The target is hemopexin from Streptomyces, possibly a single domain of it.

Target sequence: MATELQESFYRRIDAVLRSRDEGNIAWFFKDSQYVRYNVPDGKLVLGPKSIEGNWADLPDSFHRGIDAVAPHASNRNKVYLFKDDQYVRYDLDADRADSGYPLPIKGNWSLFN

Starting minibinder: MNISYEKLIQLHVKLTRAVKKIDNPEIPLFLHIQFALYMESAEEFLEAIEEVKDKDPKAYEKLKKVYDEAINQ

Co-folded model of the target and the binder:
């Protein structure tokens, strides 16, 4: 049943990232998967899809799930993904992680030191 | 209260990790959506946390502690 499938996916969502290009759209991450979702309409736009194979150049541990995601302050194409003690800056336009990542959270994010 | 965007990102990450520990099935989805839609100030994160106070006081206390510790660092 569609309601049961939808409920199981959203019961333990890991993180949500709002699209800056499409203000009604968000990525919802759960375990090794993600969806694109139209929040006001309550409709799935894409997925579920695996993180692996669709979010290029992420470390293996991120393929099994992420802890959090947040947009970059000024670059609309950049977002940060966080997992365990590491983070990655991801480029939504290039559709891959930036070179030089992952980096440790400690030493780069002062509230975690 | 005005905090730097870098501090706001870190507050968001800390709260998101804390939300994962909430047993209530409805509260996490609400909070994740609110945090993602309204990541403009610390006050907006607090407002979202305050909305759960009556529904799940234990979750509220955990989230408020995380919020207060991050803001006071």
């Amino acid at each position: 049943m569609a309601t049961e499938l939808q409920e199981s996916f959203y019961r333990r969502i890991d993180a949500v990232l709002r699209s800056r290009d499409e203000g009604n759209i968000a990525w919802f991450f759960k375990d090794s998967q993600y969806v694109r979702y139209n929040v006001p309409d309550g409709k799935l736009v894409l997925g579920p899809k695996s993180i692996e194979g669709n979010w290029a150049d992420l470390p293996d541990s991120f393929h099994r799930g992420i802890d959090a995601v947040a947009p970059h302050a000024s670059n609309r194409n950049k977002v940060y993904l966080f997992k365990d003690d590491q983070y990655v800056r991801y480029d939504l336009d290039a559709d891959r992680a930036d070179s030089g990542y992952p980096l440790p959270i400690k030493g780069n994010w002062s509230l975690f030191n | 209260m005005n905090i730097s965007y870098e501090k706001l990102i870190q507050l968001h990450v800390k709260l998101t990790r804390a939300v994962k520990k909430i047993d209530n099935p409805e509260i996490p989805l609400f909070l994740h959506i609110q945090f993602a839609l309204y990541m403009e100030s610390a006050e907006e994160f607090l407002e979202a946390i305050e909305e759960v106070k009556d529904k799940d006081p234990k979750a509220y206390e955990k989230l408020k502690k995380v919020y207060d510790e991050a803001i006071n660092q």

The structures and binding effects described here are plausible, but all are computed rather than measured.

## Candidate 1: position 10

Tyrosine in place of the binder's Gln10 is predicted to compromise affinity. From helix 1, glutamine hydrogen-bonds to the backbone of the target's Ser110 and Leu111 and lies against Trp109. Tyrosine touches only Leu111 and Phe112, suggesting that a ring cannot replace the amide's bonds.

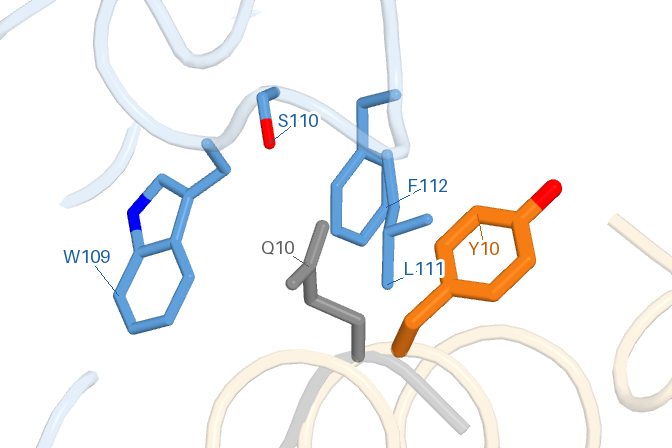
Tyrosine in place of Gln10 beside target Trp109 to Phe112, with the old side chain gray, the new orange and the target blue. Only one of the repeated predictions is pictured each time, with dashes for its possible hydrogen bonds; only those that persist from model to model count as bonds in the text.

## Candidate 2: positions 14 and 29

Should aspartate in place of Lys14 and alanine in place of Leu29 be adopted, the target is expected to be held far more weakly. Lys14 meets the target's Leu111 and Phe112, while Leu29, in helix 2, covers its Tyr10 and Phe28. Shorter side chains could uncover either greasy patch, but this candidate cannot be placed reliably.

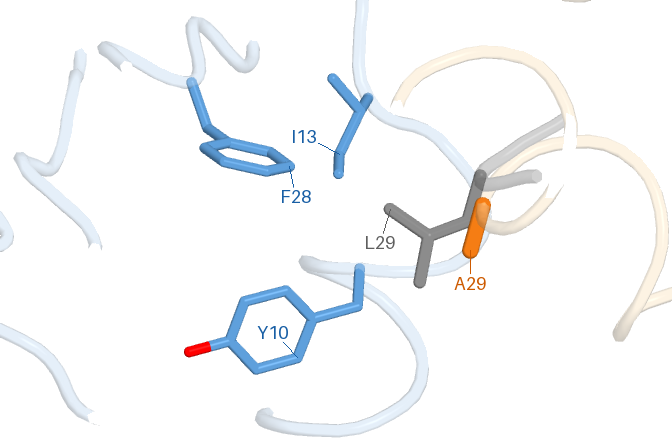
Alanine in place of Leu29, with target Tyr10, Ile13 and Phe28.

## Candidate 3: positions 5 and 37

Note tryptophan in place of Tyr5 with isoleucine in place of Leu37: predicted affinity weakens greatly. Tryptophan keeps contact with the target's Ala73 but loses His72 and the hydrogen bond to Pro71's backbone. Isoleucine only grazes the target's Arg18, which Leu37 holds by packing and a backbone hydrogen bond. Either swap could be responsible.

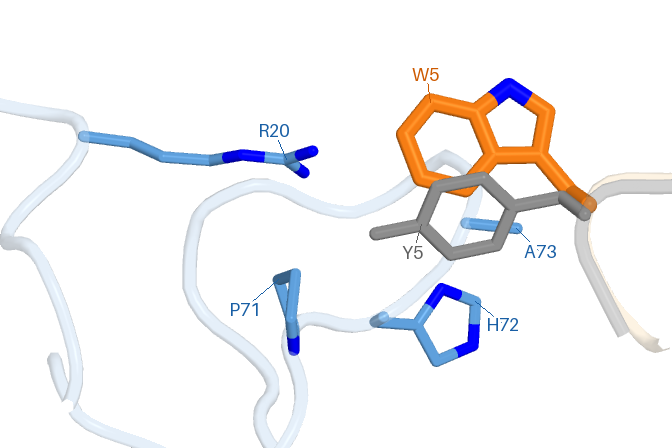
Tryptophan in place of Tyr5, with target Pro71, His72 and Ala73.

## Candidate 4: positions 6 and 32

With glutamine in place of Glu6 and phenylalanine in place of His32, the binder is probably far looser than the parent sequence. Gln6 settles against the target's Trp109. Phe32 still covers the target's Ile13 and Val16 but cannot make histidine's hydrogen bond to the Ile13 backbone, a possible cost that this pair does not isolate.

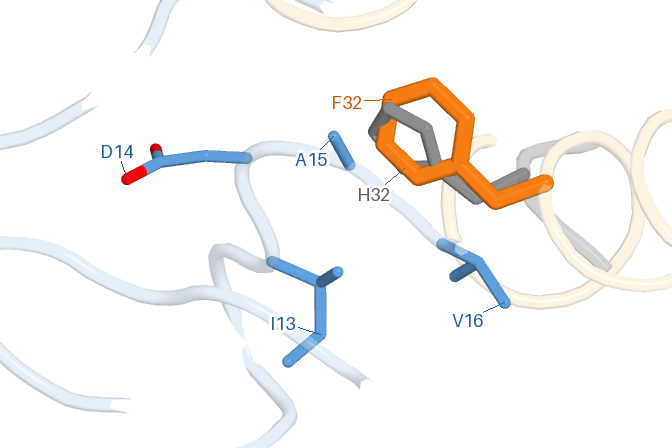
Phenylalanine in place of His32, with target Ile13 to Val16.

## Candidate 5: position 5

When isoleucine is introduced in place of Tyr5, the modelled complex is weaker. Of tyrosine's target partners, only Ala73 remains, and the binder's Ile9 slips from the target's Ala70 and Phe82. A swap can thus disturb a neighbor, though these losses need not explain the outcome.

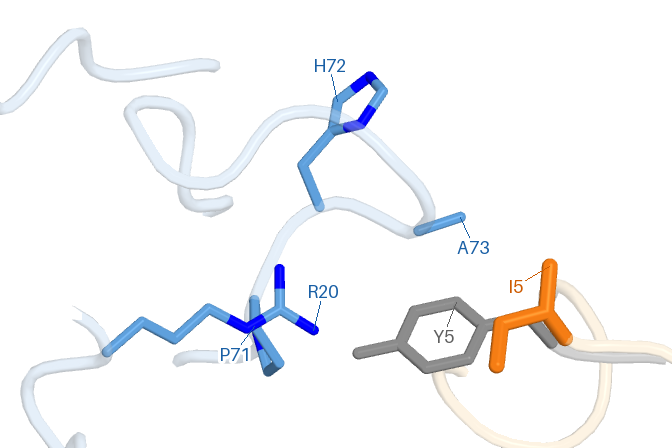
Isoleucine in place of Tyr5, with target Pro71, His72 and Ala73.

## Candidate 6: positions 10 and 29

Introduced together, tryptophan in place of Gln10 and tyrosine in place of Leu29 severely impair predicted binding. Tyr29 adds contact with the target's Ile13 and a hydrogen bond to its Tyr37. Trp10, however, loses glutamine's bonds to the target backbone, echoing candidate 1.

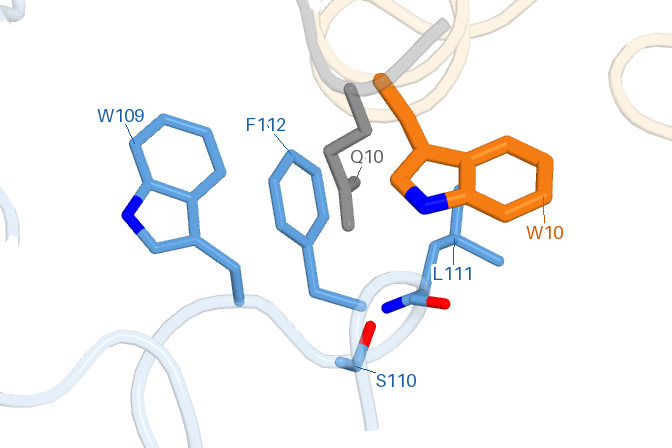
Tryptophan in place of Gln10, with target Trp109 to Phe112.

## Candidate 7: position 13

Phenylalanine in place of Val13 is predicted to compromise affinity badly. Valine nestles among the target's Ala68, Phe82 and Phe112. With the ring present, the binder shifts, and both this position and its Ile9 lose Phe82. The space is probably too small for an aromatic side chain.

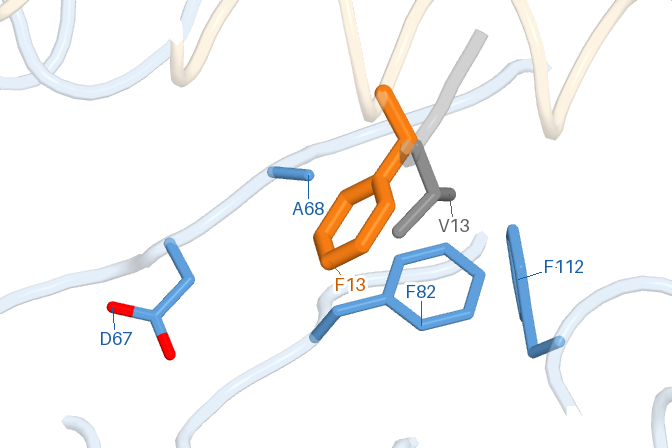
Phenylalanine in place of Val13, with target Ala68, Phe82 and Phe112.

## Candidate 8: positions 9 and 39

Should valine in place of Ile9 and phenylalanine in place of Met39 be adopted, the target is expected to be held more tightly. Valine gives up the target's Tyr80 but retains Ala70, Phe82 and Trp109. From a loop, Phe39 covers the target's Ala70 and Pro71, as methionine does. The binder's Tyr5 now rests against Pro71 too, and its His12 bonds to the backbone of the target's Val69. The nonpolar surfaces may fit better, though neither swap can be credited alone. Both enter the parent sequence.

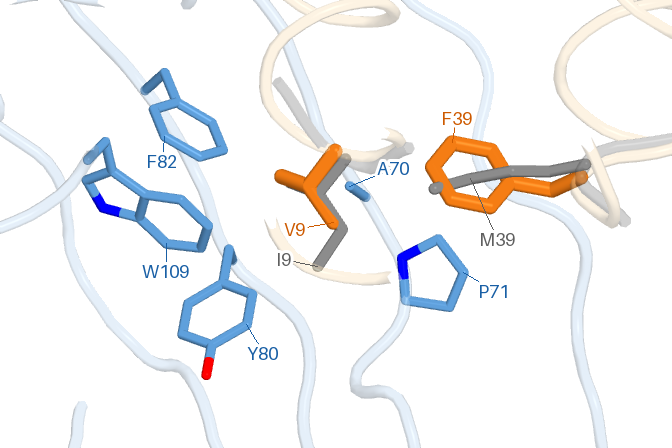
Valine in place of Ile9 and phenylalanine in place of Met39, with target Ala70, Pro71, Tyr80, Phe82 and Trp109.

## Candidate 9: positions 6 and 16

Consider tyrosine in place of both Glu6 and Thr16: predicted affinity falls sharply. In the parent sequence, these helix 1 residues touch the target's Trp109 and Ala68, respectively. Large rings might crowd the interface, but no dependable arrangement emerges to show it.

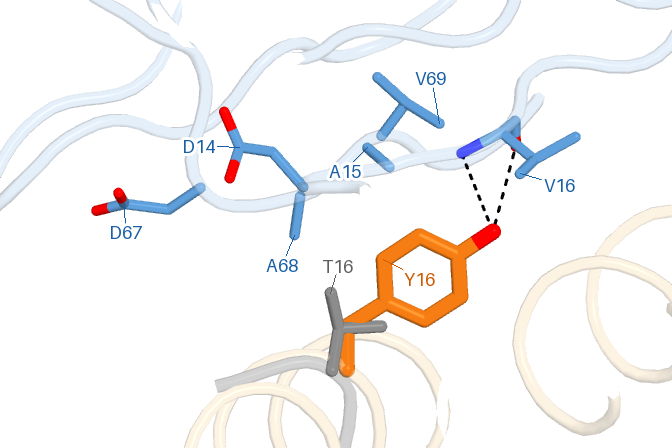
Tyrosine in place of Thr16, with target Asp14 to Val16 and Asp67 to Val69.

## Candidate 10: positions 5 and 7

With methionine in place of Tyr5 and leucine in place of Lys7, the binder is probably much looser than the parent sequence. Leucine preserves lysine's contact with the target's Leu111. Methionine reaches only the target's Ala73, and the binder's Val9 leaves Ala70 and Phe82. The blame cannot be divided between the swaps.

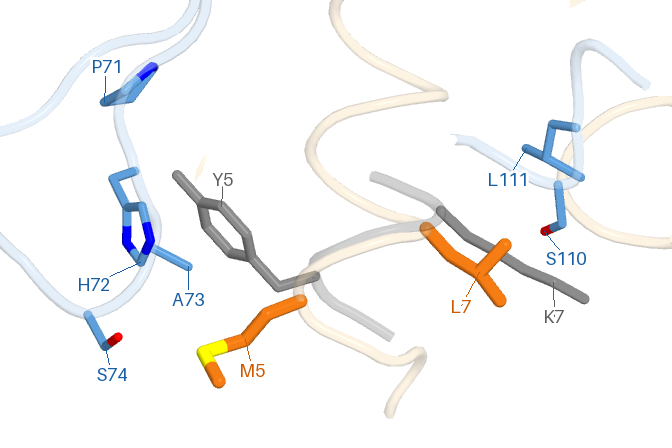
Methionine in place of Tyr5 and leucine in place of Lys7, with target Pro71 to Ser74, Ser110 and Leu111.

## Candidate 11: positions 14 and 17

When histidine is introduced in place of Lys14 and glutamine in place of Arg17, the modelled complex is weaker. Arginine forms a salt bridge with the target's Asp67 and bonds to its Asp84 backbone, whereas neutral glutamine finds no lasting partner. His14 merely brushes the target's Leu111. Reach and positive charge may both matter here.

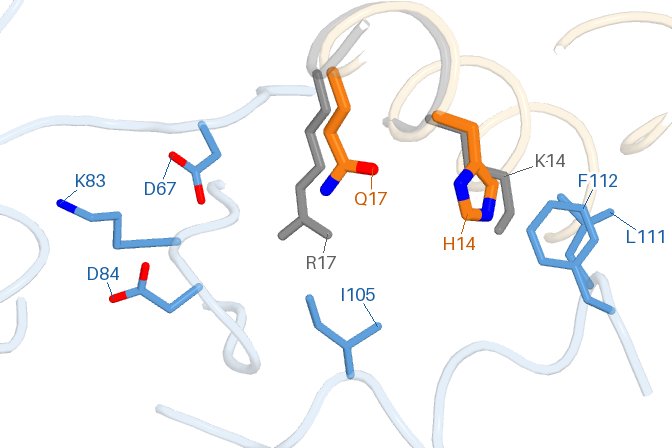
Histidine in place of Lys14 and glutamine in place of Arg17, with target Asp67, Asp84, Leu111 and Phe112.

## Candidate 12: position 39

In this binder, tyrosine in place of Phe39 greatly impairs predicted binding. The ring gains a hydroxyl and a hydrogen bond to the target's Arg20, but loses its Ala70. The binder's His12 also releases the target's Val69. Nonpolar coverage here seems worth more than the new bond.

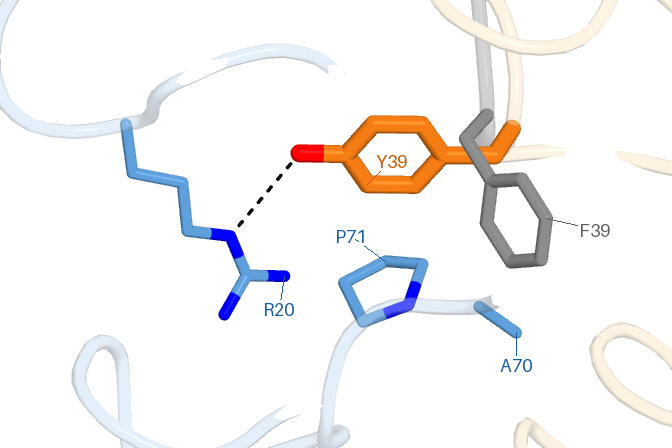
Tyrosine in place of Phe39, with target Arg20, Ala70 and Pro71.

## Candidate 13: position 5

Asparagine in place of Tyr5 is predicted to leave affinity about the same. Like isoleucine earlier, it touches only the target's Ala73, so tyrosine's bond to Pro71 appears dispensable. The binder's Lys20 gains a salt bridge to the target's Asp67, but it does so in candidate 10 too. The contacts do not explain this tolerance, and the parent sequence keeps Tyr5.

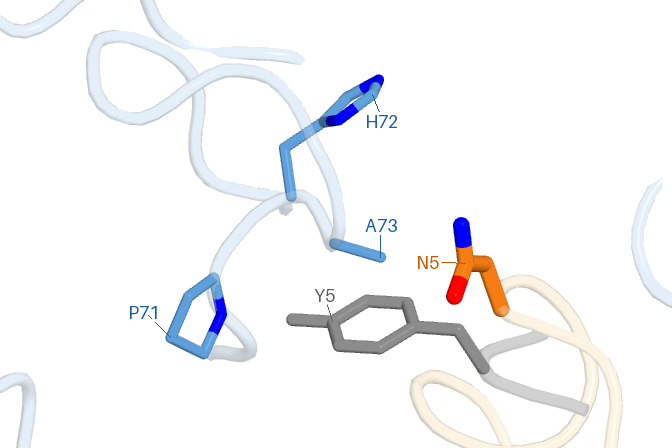
Asparagine in place of Tyr5, with target Pro71, His72 and Ala73.

## Candidate 14: positions 32 and 39

Should glutamate in place of His32 and proline in place of Phe39 be adopted, the target is expected to be held far more weakly. Glutamate retains the target's Val16 but loses Ile13, and its charged side chain cannot donate to a backbone carbonyl. Proline leaves the target's Ala70 and Pro71 altogether. Either loss could contribute.

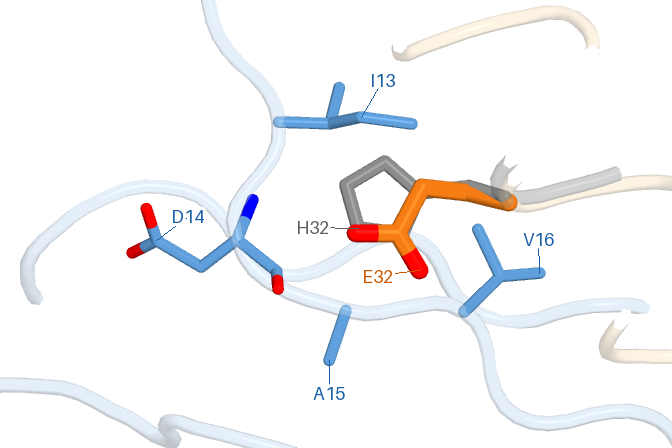
Glutamate in place of His32, with target Ile13 to Val16.

## Candidate 15: position 37

Note glutamine in place of Leu37: it weakens predicted affinity. The packing and backbone bond with the target's Arg18 fade, although the binder's Tyr38 gains a bond there. Leucine's shape probably suits arginine's hydrocarbon stem and helps seat the end of helix 2.

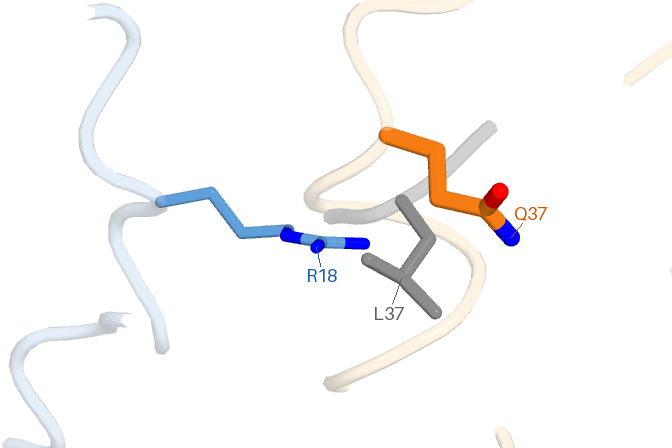
Glutamine in place of Leu37, with target Arg18.

## Candidate 16: positions 10 and 29

With valine in place of Gln10 and phenylalanine in place of Leu29, the binder is probably looser than the parent sequence. Phe29 extends to the target's Ile13 and Tyr37, but valine cannot bond to its Ser110 and Leu111. As with the rings at position 10, the binder's Lys14 also loses Leu111, suggesting that glutamine helps position it.

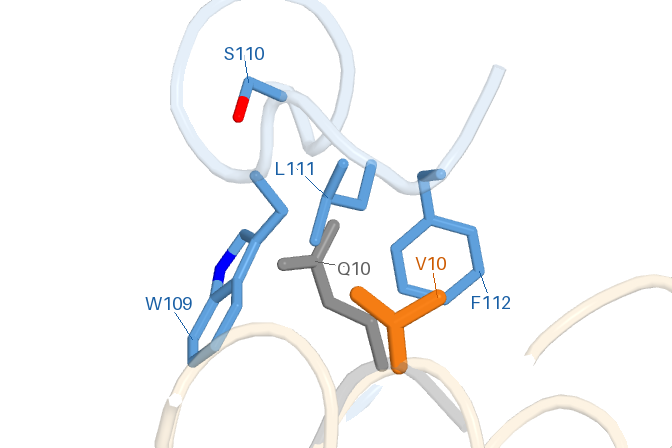
Valine in place of Gln10, with target Trp109 to Phe112.

## Candidate 17: position 12

When asparagine is introduced in place of His12, the modelled complex is tighter. Histidine bonds to the backbone of the target's Val69, while asparagine only skims Val69 and Ala70. The contacts do not explain the gain, though a smaller side chain may sit more easily here. Asn12 joins the parent sequence.

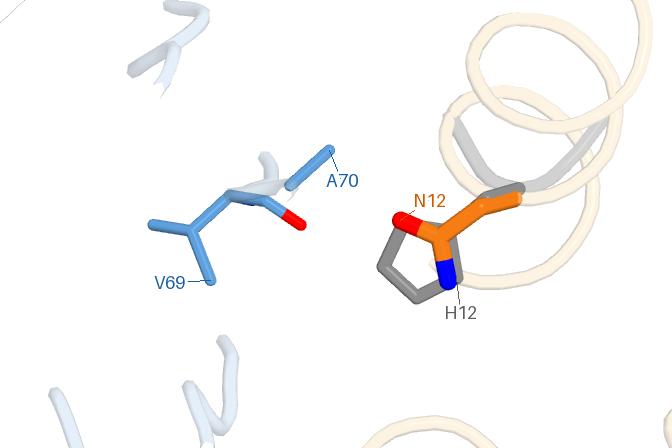
Asparagine in place of His12, with target Val69 and Ala70.

## Candidate 18: positions 29 and 39

Introduced together, methionine in place of Leu29 and histidine in place of Phe39 strongly impair predicted binding. Methionine keeps leucine's partners and adds the target's Ile13. Histidine, like tyrosine, holds the target's Pro71 but loses Ala70, consistent with a preference for a nonpolar ring, though not proof of one.

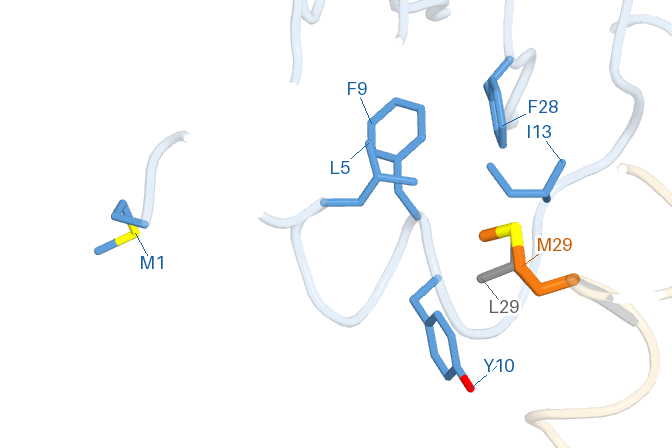
Methionine in place of Leu29, with target Tyr10, Ile13 and Phe28.

## Candidate 19: position 37

Lysine in place of Leu37 is predicted to compromise affinity severely. Leucine's packing and backbone bond with the target's Arg18 dwindle to a glancing contact. Repulsion between the positive side chains may add to the loss.

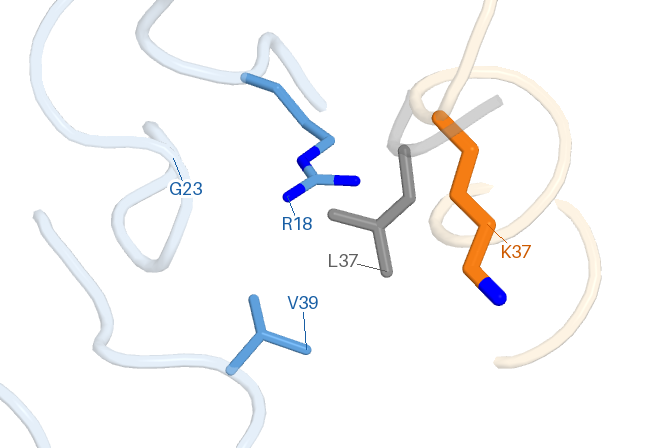
Lysine in place of Leu37, with target Arg18, Gly23 and Val39.

## What the predictions favor

The best design is candidate 17, carrying Val9, Asn12 and Phe39. Its interface is modelled with confidence, and it is predicted to bind far better than the starting sequence.

Final sequence: MNISYEKLVQLNVKLTRAVKKIDNPEIPLFLHIQFALYFESAEEFLEAIEEVKDKDPKAYEKLKKVYDEAINQ

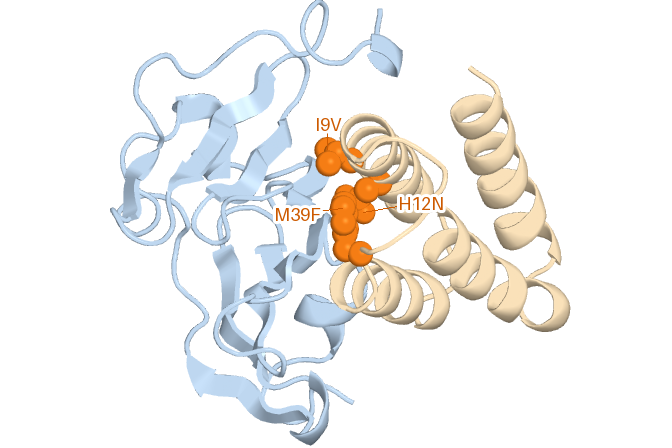
The final complex, with the target pale blue, the binder pale orange and the swapped side chains as orange spheres.

Along helix 1, the predictions favor compact nonpolar side chains at positions 9 and 13, facing the target's Phe82, and asparagine over histidine at 12. Gln10 supplies an amide for the backbone of the target's Ser110 and Leu111. Long, positive Lys14 and Arg17, tested only in paired swaps, reach the target's Leu111 and Asp67, respectively. Position 5 accepts tyrosine or asparagine.

Along helix 2 and the following loop, they favor leucine at 37 against the target's Arg18 and phenylalanine at 39 over its Ala70 and Pro71. On paired evidence, Leu29 is worth keeping against the target's Tyr10 and Phe28, as is His32, which bonds to its Ile13 backbone.

They argue against bulk at 13, losing the amide at 10, isoleucine at 5, polar or positive side chains at 37, and polar rings at 39. An added hydrogen bond or a wider contact is no guarantee of tighter predicted binding.